Editing a nanobody against the ClpS adapter of a cyanobacterium

The target was ClpS, the adapter protein of the ATP-dependent Clp protease, from an unclassified member of the Spirulinaceae. The site consisted of two loops, one bearing a phenylalanine next to acidic residues, together with the adjoining helices and strands. All structures and effects on binding described here were computed, and none was measured.

Target sequence: MSTKVLDKPSVVEKTSTIRKPAPRYRVLLHNDDFNSMEYVVQTLMKTVAGLTQPQAVSIMMEAHNSGIALVITCALEHAEFYCETLCNHGLTSTIEPDE

Starting nanobody sequence: QVQLQESGGGLVQAGGSLRLTCALSERLPSNSGLGWFRQPPGKEREFVASLILGNGITHYTDSVKGRFTISRDNAENTLYLQMNSLKTEDTAVYYCAAKVIRRVTTAEARTYWGQGTQVTVSS

In silico complex, binder last:
């Protein structure tokens, strides 16, 4: 059993990581010719919780018309998850720091 | 560099069939997209079909649905396009393409193209 314990506290001092805000990252969708517009919209809605259909259509159209669109801004770990999930479904996605 | 080599093009009568083959120089990550594009005489290159490696989802342009089938052989690292019920408007140079994303933290998405193979459909 694993209760080891009270935790452990100890490990990370409670204050050490709070001194700086976590960096935020933009998840970007790039235009590509390999996927239909409808598939892009459906995939965005399935991947990003809370994204409405009008928002997903707007993101897809911006990527189509301008080459790139912002999907969401979030902490690094979430951005990596979103980007990897979009890419595993065949979309072209990258992340970059927000700033 | 990913290299792609098409073969299987040629002259065929309308109503006939051809199978195009694309040999890839290396295995690709499962999030890669593979596709066929074509350039009809005097026109810009246009999308024909695609396949996502990891989930097998396919897409086709409307004018080829029901007549063309994209598929792959993972063991031989090849992509196929089976073209049935060919029409004269299918005459074009056909290109194999691969979209590869190797790193998510930088924009290292690249599309690699083959040299093309001519398909000519005569009446």
């Amino acid at each position: 059993m694993s209760t080891k314990v009270l935790d452990k506290p100890s490990v990370v001092e409670k204050t050490s990581t709070i001194r700086k805000p976590a960096p935020r990252y933009r998840v970007l969708l790039h235009n590509d010719d390999f996927n239909s517009m409808e598939y892009v919209v459906q995939t965005l809605m399935k991947t990003v919780a809370g994204l409405t259909q009008p928002q997903a259509v707007s993101i897809m159209m911006e990527a189509h018309n301008s080459g790139i669109a912002l999907v969401i801004t979030c902490a690094l770990e979430h951005a990596e998850f979103y980007c990897e999930t979009l890419c595993n479904h065949g979309l072209t996605s990258t992340i970059e720091p927000d700033e | 560099q990913v290299q792609l080599q098409e073969s299987g093009g040629g002259l065929v009568q309308a109503g006939g069939s051809l199978r195009l083959t694309c040999a890839l120089s290396e295995r690709l990550p499962s999030n890669s997209g593979l596709g066929w594009f074509r350039q009809p005489p005097g026109k810009e290159r246009e999308f024909v079909a695609s396949l996502i490696l990891g989930n097998g989802i396919t897409h086709y342009t409307d004018s080829v649905k029901g007549r063309f089938t994209i598929s792959r052989d993972n063991a031989e690292n090849t992509l196929y396009l089976q073209m049935n019920s060919l029409k004269t408007e299918d005459t074009a140079v056909y290109y194999c393409a691969a979209k590869v994303i190797r790193r998510v933290t930088t924009a290292e998405a690249r599309t690699y193209w083959g040299q093309g193979t001519q398909v000519t459909v005569s009446s």

Residues were numbered sequentially along each chain, without an antibody numbering scheme. In the starting model, binder F37, F47, S50 and K99 surrounded target F34. Binder I52, I57 and H59, in CDR2, lay against target Y39, while CDR3 ran past target T92, T94 and I95. Each trial edited the running best, which was initially this design.

Trial 1 made the edit H59L in CDR2, and predicted binding was greatly reduced. The histidine had hydrogen-bonded to target N35 and rested against N35 and Y39, whereas the variant could not be placed reliably on the target. Leucine offers a hydrophobic surface but no side-chain hydrogen bond, so the polar ring probably mattered here.

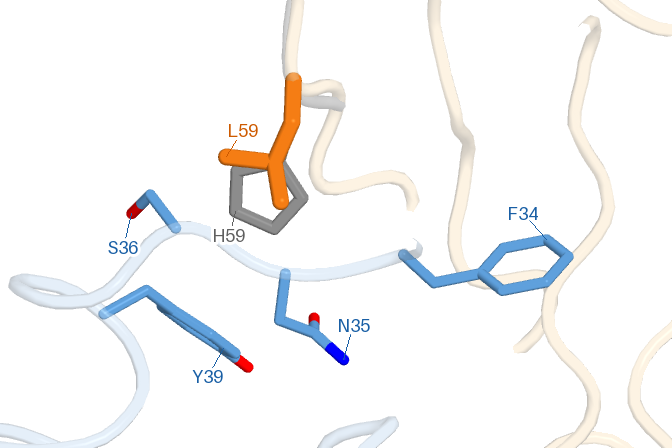
H59L with target F34, N35, S36 and Y39, showing the old side chain in gray, the new one in orange and the target residues in blue. Here and below, any dashes link polar atoms that lie close in one sampled model; the discussion ignores those that don't recur across predictions.

In trial 2, S50D in CDR2 was predicted to be very damaging. The serine had touched target F34 and hydrogen-bonded to its backbone, and no dependable complex emerged with aspartate. A larger, negatively charged side chain is likely to be costly to bury beside an aromatic ring, especially on a target loop that already carries D32 and D33.

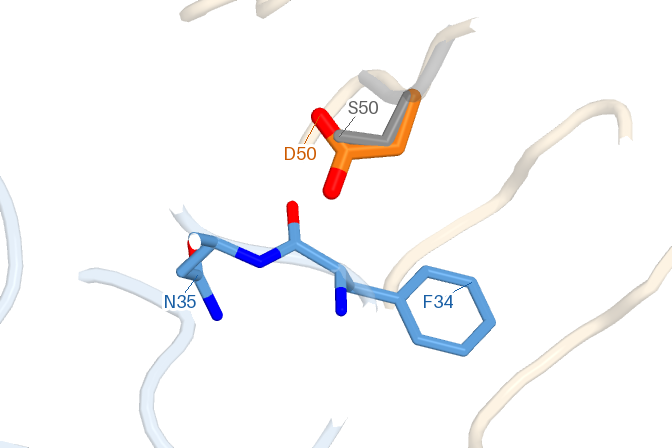
S50D beside target F34 and N35, with the variant laid onto the earlier design's pose.

Trial 3 introduced T111I in CDR3, and the modelled interaction became much stronger. The threonine had only grazed target F34, but isoleucine packed against both D33 and F34. Exchanging a hydroxyl for more hydrocarbon plausibly gave the phenyl ring a better nonpolar cover.

Other contacts shifted too. Binder F47 and H59 engaged target S36, the latter through a hydrogen bond, and binder I57 reached target H89. Meanwhile binder N31 drew back from target C87, binder F37 left target D33, and binder S50 gave up its hydrogen bond. T111I was carried forward as the running best.

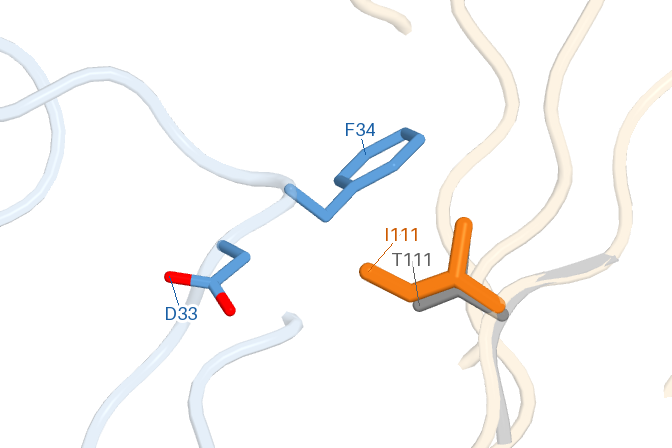
T111I beside target D33 and F34, with the old binder laid onto the new pose.

Trial 4, I52F/I111T, left the design less likely to bind, by the model. In CDR2, phenylalanine kept the contacts of I52 with target H89 and G90 and added N88, although binder N55 lost its hydrogen bond to the N88 backbone and binder I57 parted from H89. The restored threonine touched target F34 but not D33, and some of the starting contacts returned. Undoing T111I could have been enough to explain the decline, so the effect of I52F itself remained unresolved.

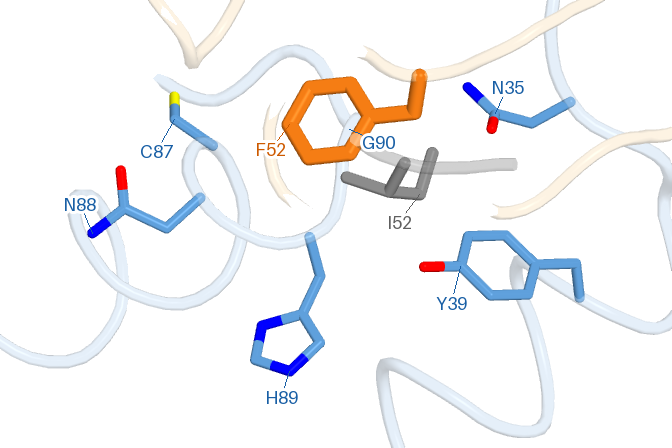
I52F with target Y39, N88, H89 and G90 among the surrounding residues.

Trial 5 combined two CDR3 edits, A98G/V104Y, and was predicted to be very harmful. Binder position 98 stayed at the fringe of target F34. Binder V104 had brushed target S93 and T94, whereas tyrosine found no steady partner, and binder K99 lost its packing against target D32. Glycine may have loosened the backbone beside K99, or tyrosine may have been too bulky, but the pair did not separate these possibilities.

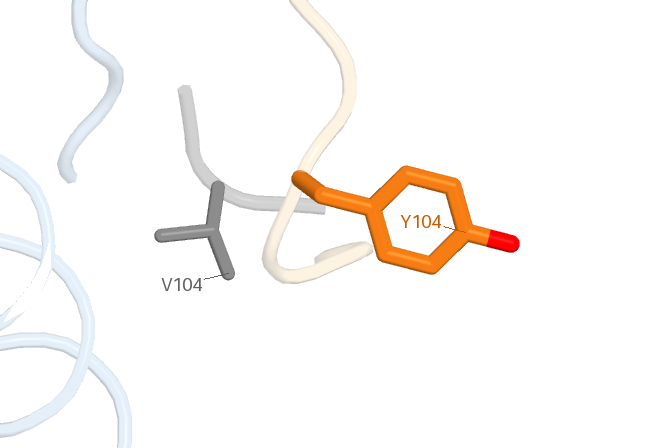
V104Y, with the old binder laid onto the new pose and no target residue near enough to be drawn.

With G35L/A98V in trial 6, predicted binding fell sharply. These small residues, in CDR1 and CDR3 respectively, had each made marginal contact with target F34, and the enlarged variant had no convincing bound arrangement. Either edit could have crowded the space occupied by the ring.

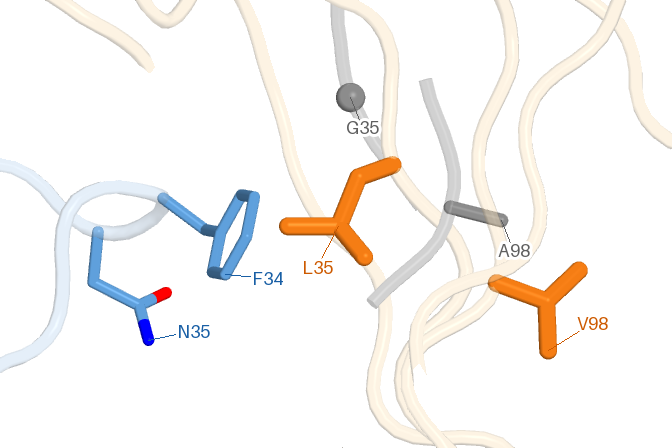
G35L/A98V beside target F34 and N35.

Trial 7 placed A97M at the base of CDR3, and the modelled interaction became far weaker. The alanine had lain directly against target F34, while methionine left the binder's position uncertain. Since a methyl group already reached the ring, there was probably little room for a longer side chain, even a hydrophobic one.

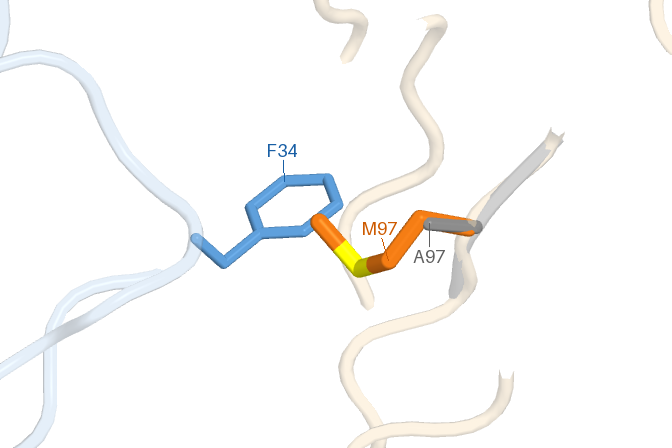
A97M beside target F34, with the variant laid onto the earlier design's pose.

In trial 8, G33A in CDR1 was predicted to be strongly damaging. Alanine turned a glancing contact with target F34 into direct packing, but binder I57 no longer packed against target H89, nor binder K99 against target D32. The added methyl may have nudged the partners out of register, buying a local contact at the expense of the wider fit.

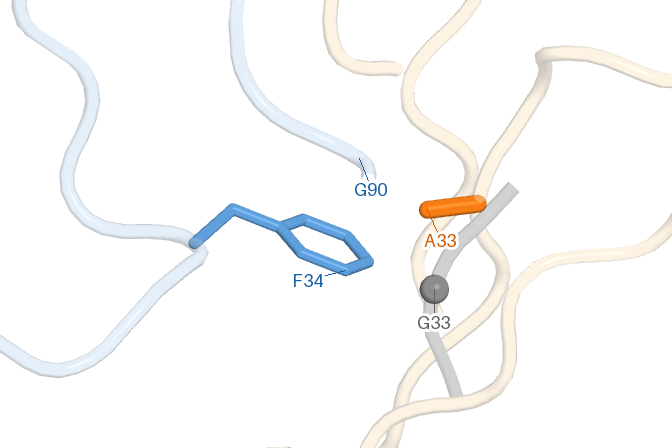
G33A beside target F34 and G90.

Trial 9 made the neighbouring CDR1 edit L34F, which greatly reduced predicted binding. Both the leucine and its replacement scarcely reached target F34, and the contacts did not explain the result. This position usually points into the nanobody core, so an effect on internal packing was possible.

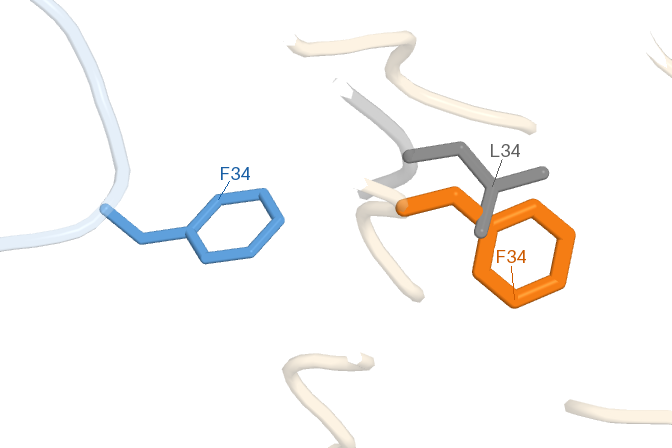
Binder edit L34F beside target F34.

Trial 10, G33E, made the design much less likely to bind, by the model. The glycine had sat at the edge of target F34, and the glutamate variant yielded no reliable complex. Its charge may have been unwelcome near the acidic target loop, but neutral alanine had also been damaging, making lack of space the simpler explanation for both.

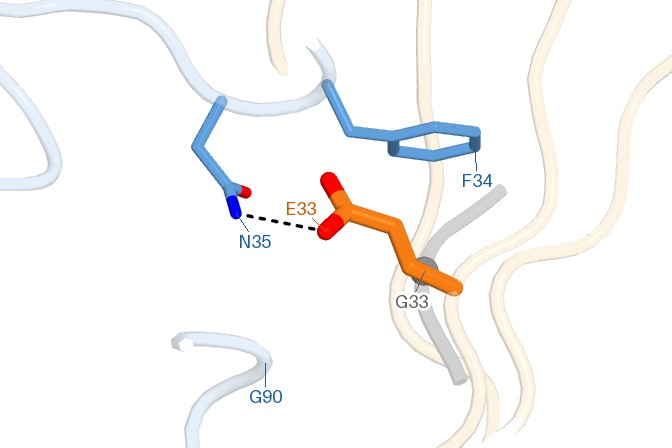
G33E beside target F34, N35 and G90.

Trial 11 paired N31V/G35T in CDR1 and was predicted to be highly harmful. Binder N31 had lightly touched target C87, N88 and G90, and binder G35 had bordered target F34. The variant could not be positioned with confidence. Crowding at binder position 35 would agree with trial 6, although a second edit was present on both occasions.

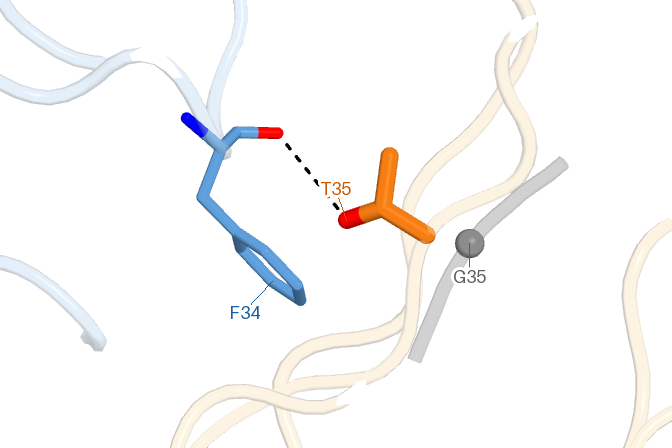
G35T beside target F34.

In trial 12, I57L/A98Y weakened the modelled interaction severely. Binder I57 had spanned target Y39 and H89, and binder A98 had only skirted target F34, but no trustworthy contacts could be assigned to their replacements. Tyrosine was much the larger change in volume, yet the different branching of leucine could also have contributed.

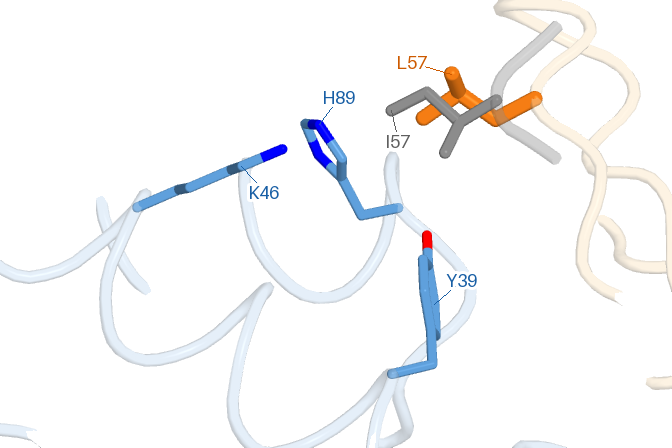
I57L beside target Y39, K46 and H89.

Trial 13 tested G35I alone, and predicted binding dropped steeply. The glycine had been just within reach of target F34, and with isoleucine the binder had no well-defined place on the target. Enlarging this position was therefore sufficient to do harm in the model. Together with the leucine and threonine variants, this suggested that glycine served by leaving room for the ring.

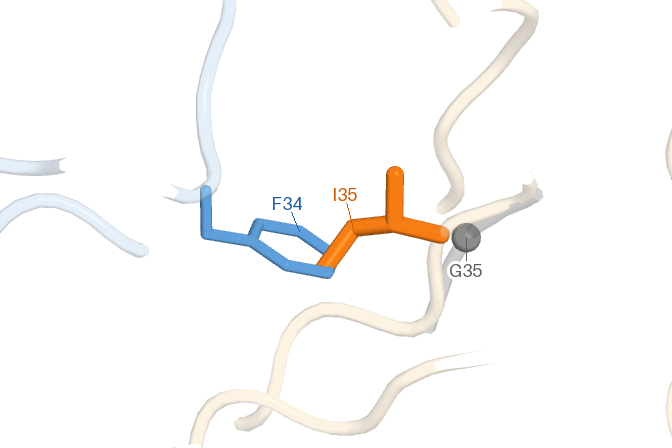
G35I beside target F34, with the variant laid onto the earlier design's pose.

Trial 14 reversed a CDR3 charge with K99D and was predicted to be severely damaging. The lysine had linked both target loops, packing against D32 and F34, forming a salt bridge with D32, and hydrogen-bonding to T92 and the G90 backbone. No credible complex remained with aspartate, which was presumably too short, unable to donate those hydrogen bonds and repelled by target D32.

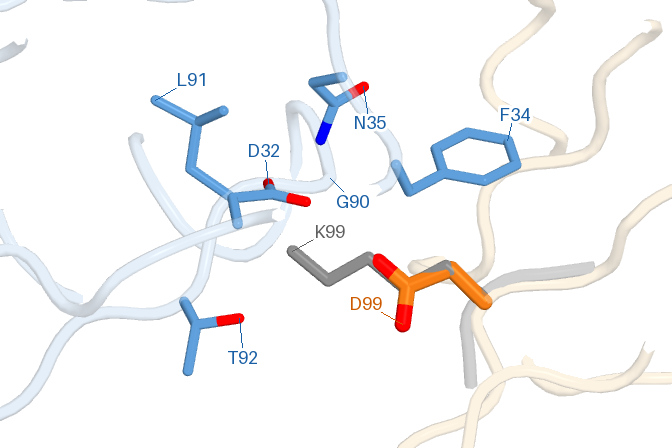
K99D near target D32, F34, G90 and T92, with the variant laid onto the earlier design's pose.

After V104I in trial 15, the design was far less likely to bind, by the model. This CDR3 valine had lain loosely by target S93 and T94, whereas isoleucine settled against target C83, E84 and C87. Binder I57 also lost its contact with target H89. The new packing may have required a less favorable loop position, although the contacts did not readily account for so large a loss.

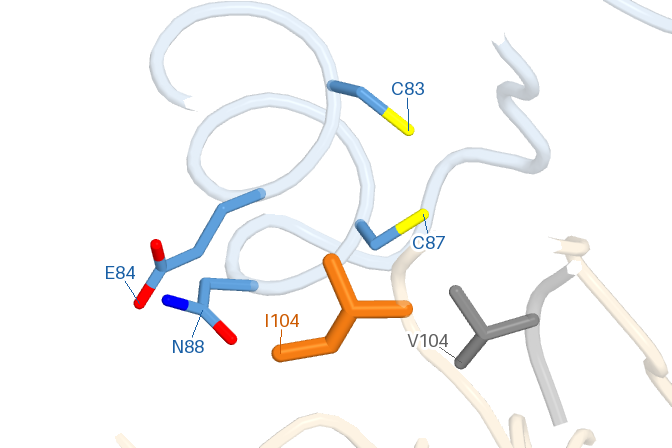
V104I beside target C83, E84, C87 and N88.

Trial 16 introduced I57H/K99H, and the modelled interaction was much weaker. Binder H57 kept target Y39 but lost H89. Binder H99 still lay against target D32 and F34 and bonded to the G90 backbone, but the salt bridge and the hydrogen bond to target T92 disappeared. New packing between binder I101 and target G90 did not compensate. Histidine, shorter and mostly neutral, was probably a poor substitute for lysine, though the edit at position 57 may have shared the blame.

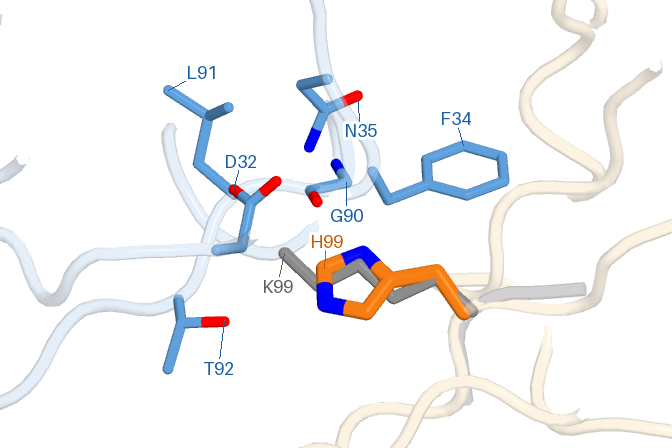
K99H near target D32, F34, G90 and T92.

In trial 17, K99N/T106Q in CDR3 reduced predicted binding. Asparagine retained the contact with target F34 and the bond to the G90 backbone, but neither engaged D32 nor bonded to T92. Binder position 106 remained on the margin of target T94. Binder I101 gained packing with target G90, while binder I57 and A107 lost target H89 and H30, respectively. Loss of the lysine was the likelier cause, in keeping with the other variants at position 99, but it was not isolated here.

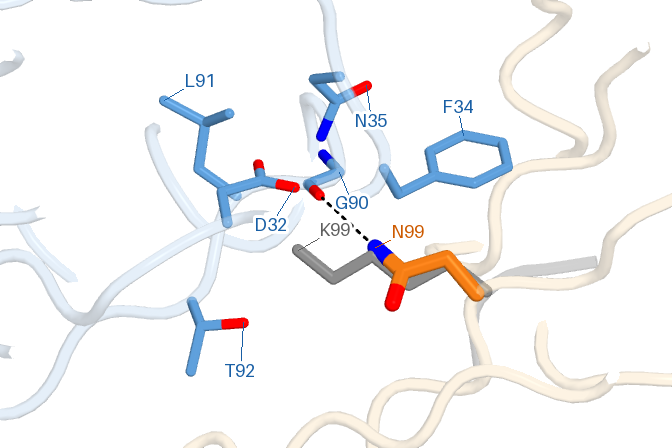
K99N near target D32, F34, G90 and T92.

Trial 18 made the CDR3 edits I101R/V104T, and predicted binding was improved. Binder I101 had only skimmed target C87, G90, L91 and T92, whereas arginine packed against T92 and hydrogen-bonded to the S93 backbone. Binder T104, similar in size to valine, kept a faint contact with target S93. A long side chain tipped with hydrogen-bond donors plausibly suited the accessible backbone of this strand, although neither edit was tested alone. Both were kept in the running best.

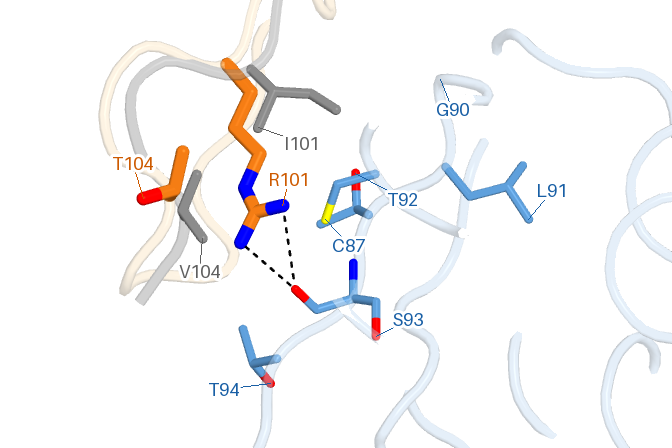
I101R/V104T near target C87, G90, L91, T92, S93 and T94.

The best design overall was thus I101R/V104T/T111I. Its interface was modelled with confidence, and its predicted binding was greatly improved over that of the starting nanobody.

Final nanobody sequence: QVQLQESGGGLVQAGGSLRLTCALSERLPSNSGLGWFRQPPGKEREFVASLILGNGITHYTDSVKGRFTISRDNAENTLYLQMNSLKTEDTAVYYCAAKVRRRTTTAEARIYWGQGTQVTVSS

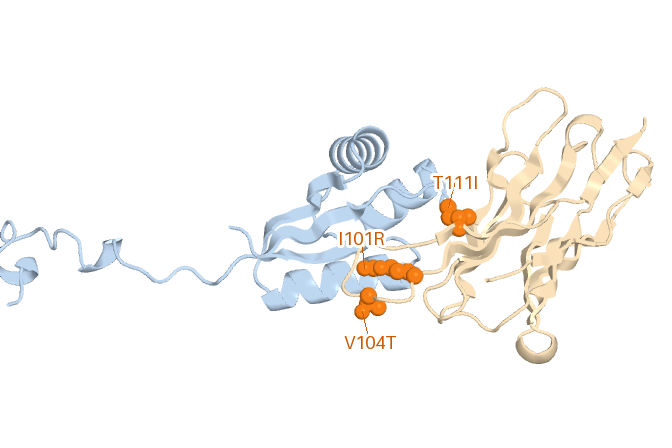
The whole final complex, with the target in pale blue, the binder in pale orange and the side chains changed by I101R/V104T/T111I as orange spheres.

Taken together, the predictions favored a binder that enclosed target F34 without crowding it. Binder F37 and I111 supplied hydrophobic walls, while the small G33, G35, S50 and A97 appeared to leave the necessary space. Beside this pocket, the models preferred a long, positively charged lysine at binder position 99, joining target D32 to G90 and T92. In CDR2 they favored the hydrogen-bonding H59 near target S36 and Y39, and the best design retained the aliphatic I52 and I57 against target H89 and the bond from N55 to the backbone of target N88. Along the target strand, they favored binder R101 paired with the compact T104.

The changes to avoid, by these predictions, were added bulk at binder positions 33, 34, 35, 97 and 104, acidic side chains facing the target's D32 to F34 loop, and removal of the polar groups of binder H59 or K99. Alanine remained the safest choice at binder position 98, although its replacements were only tried alongside other edits. Extra local packing was not favored when it came at the cost of established contacts elsewhere in the interface.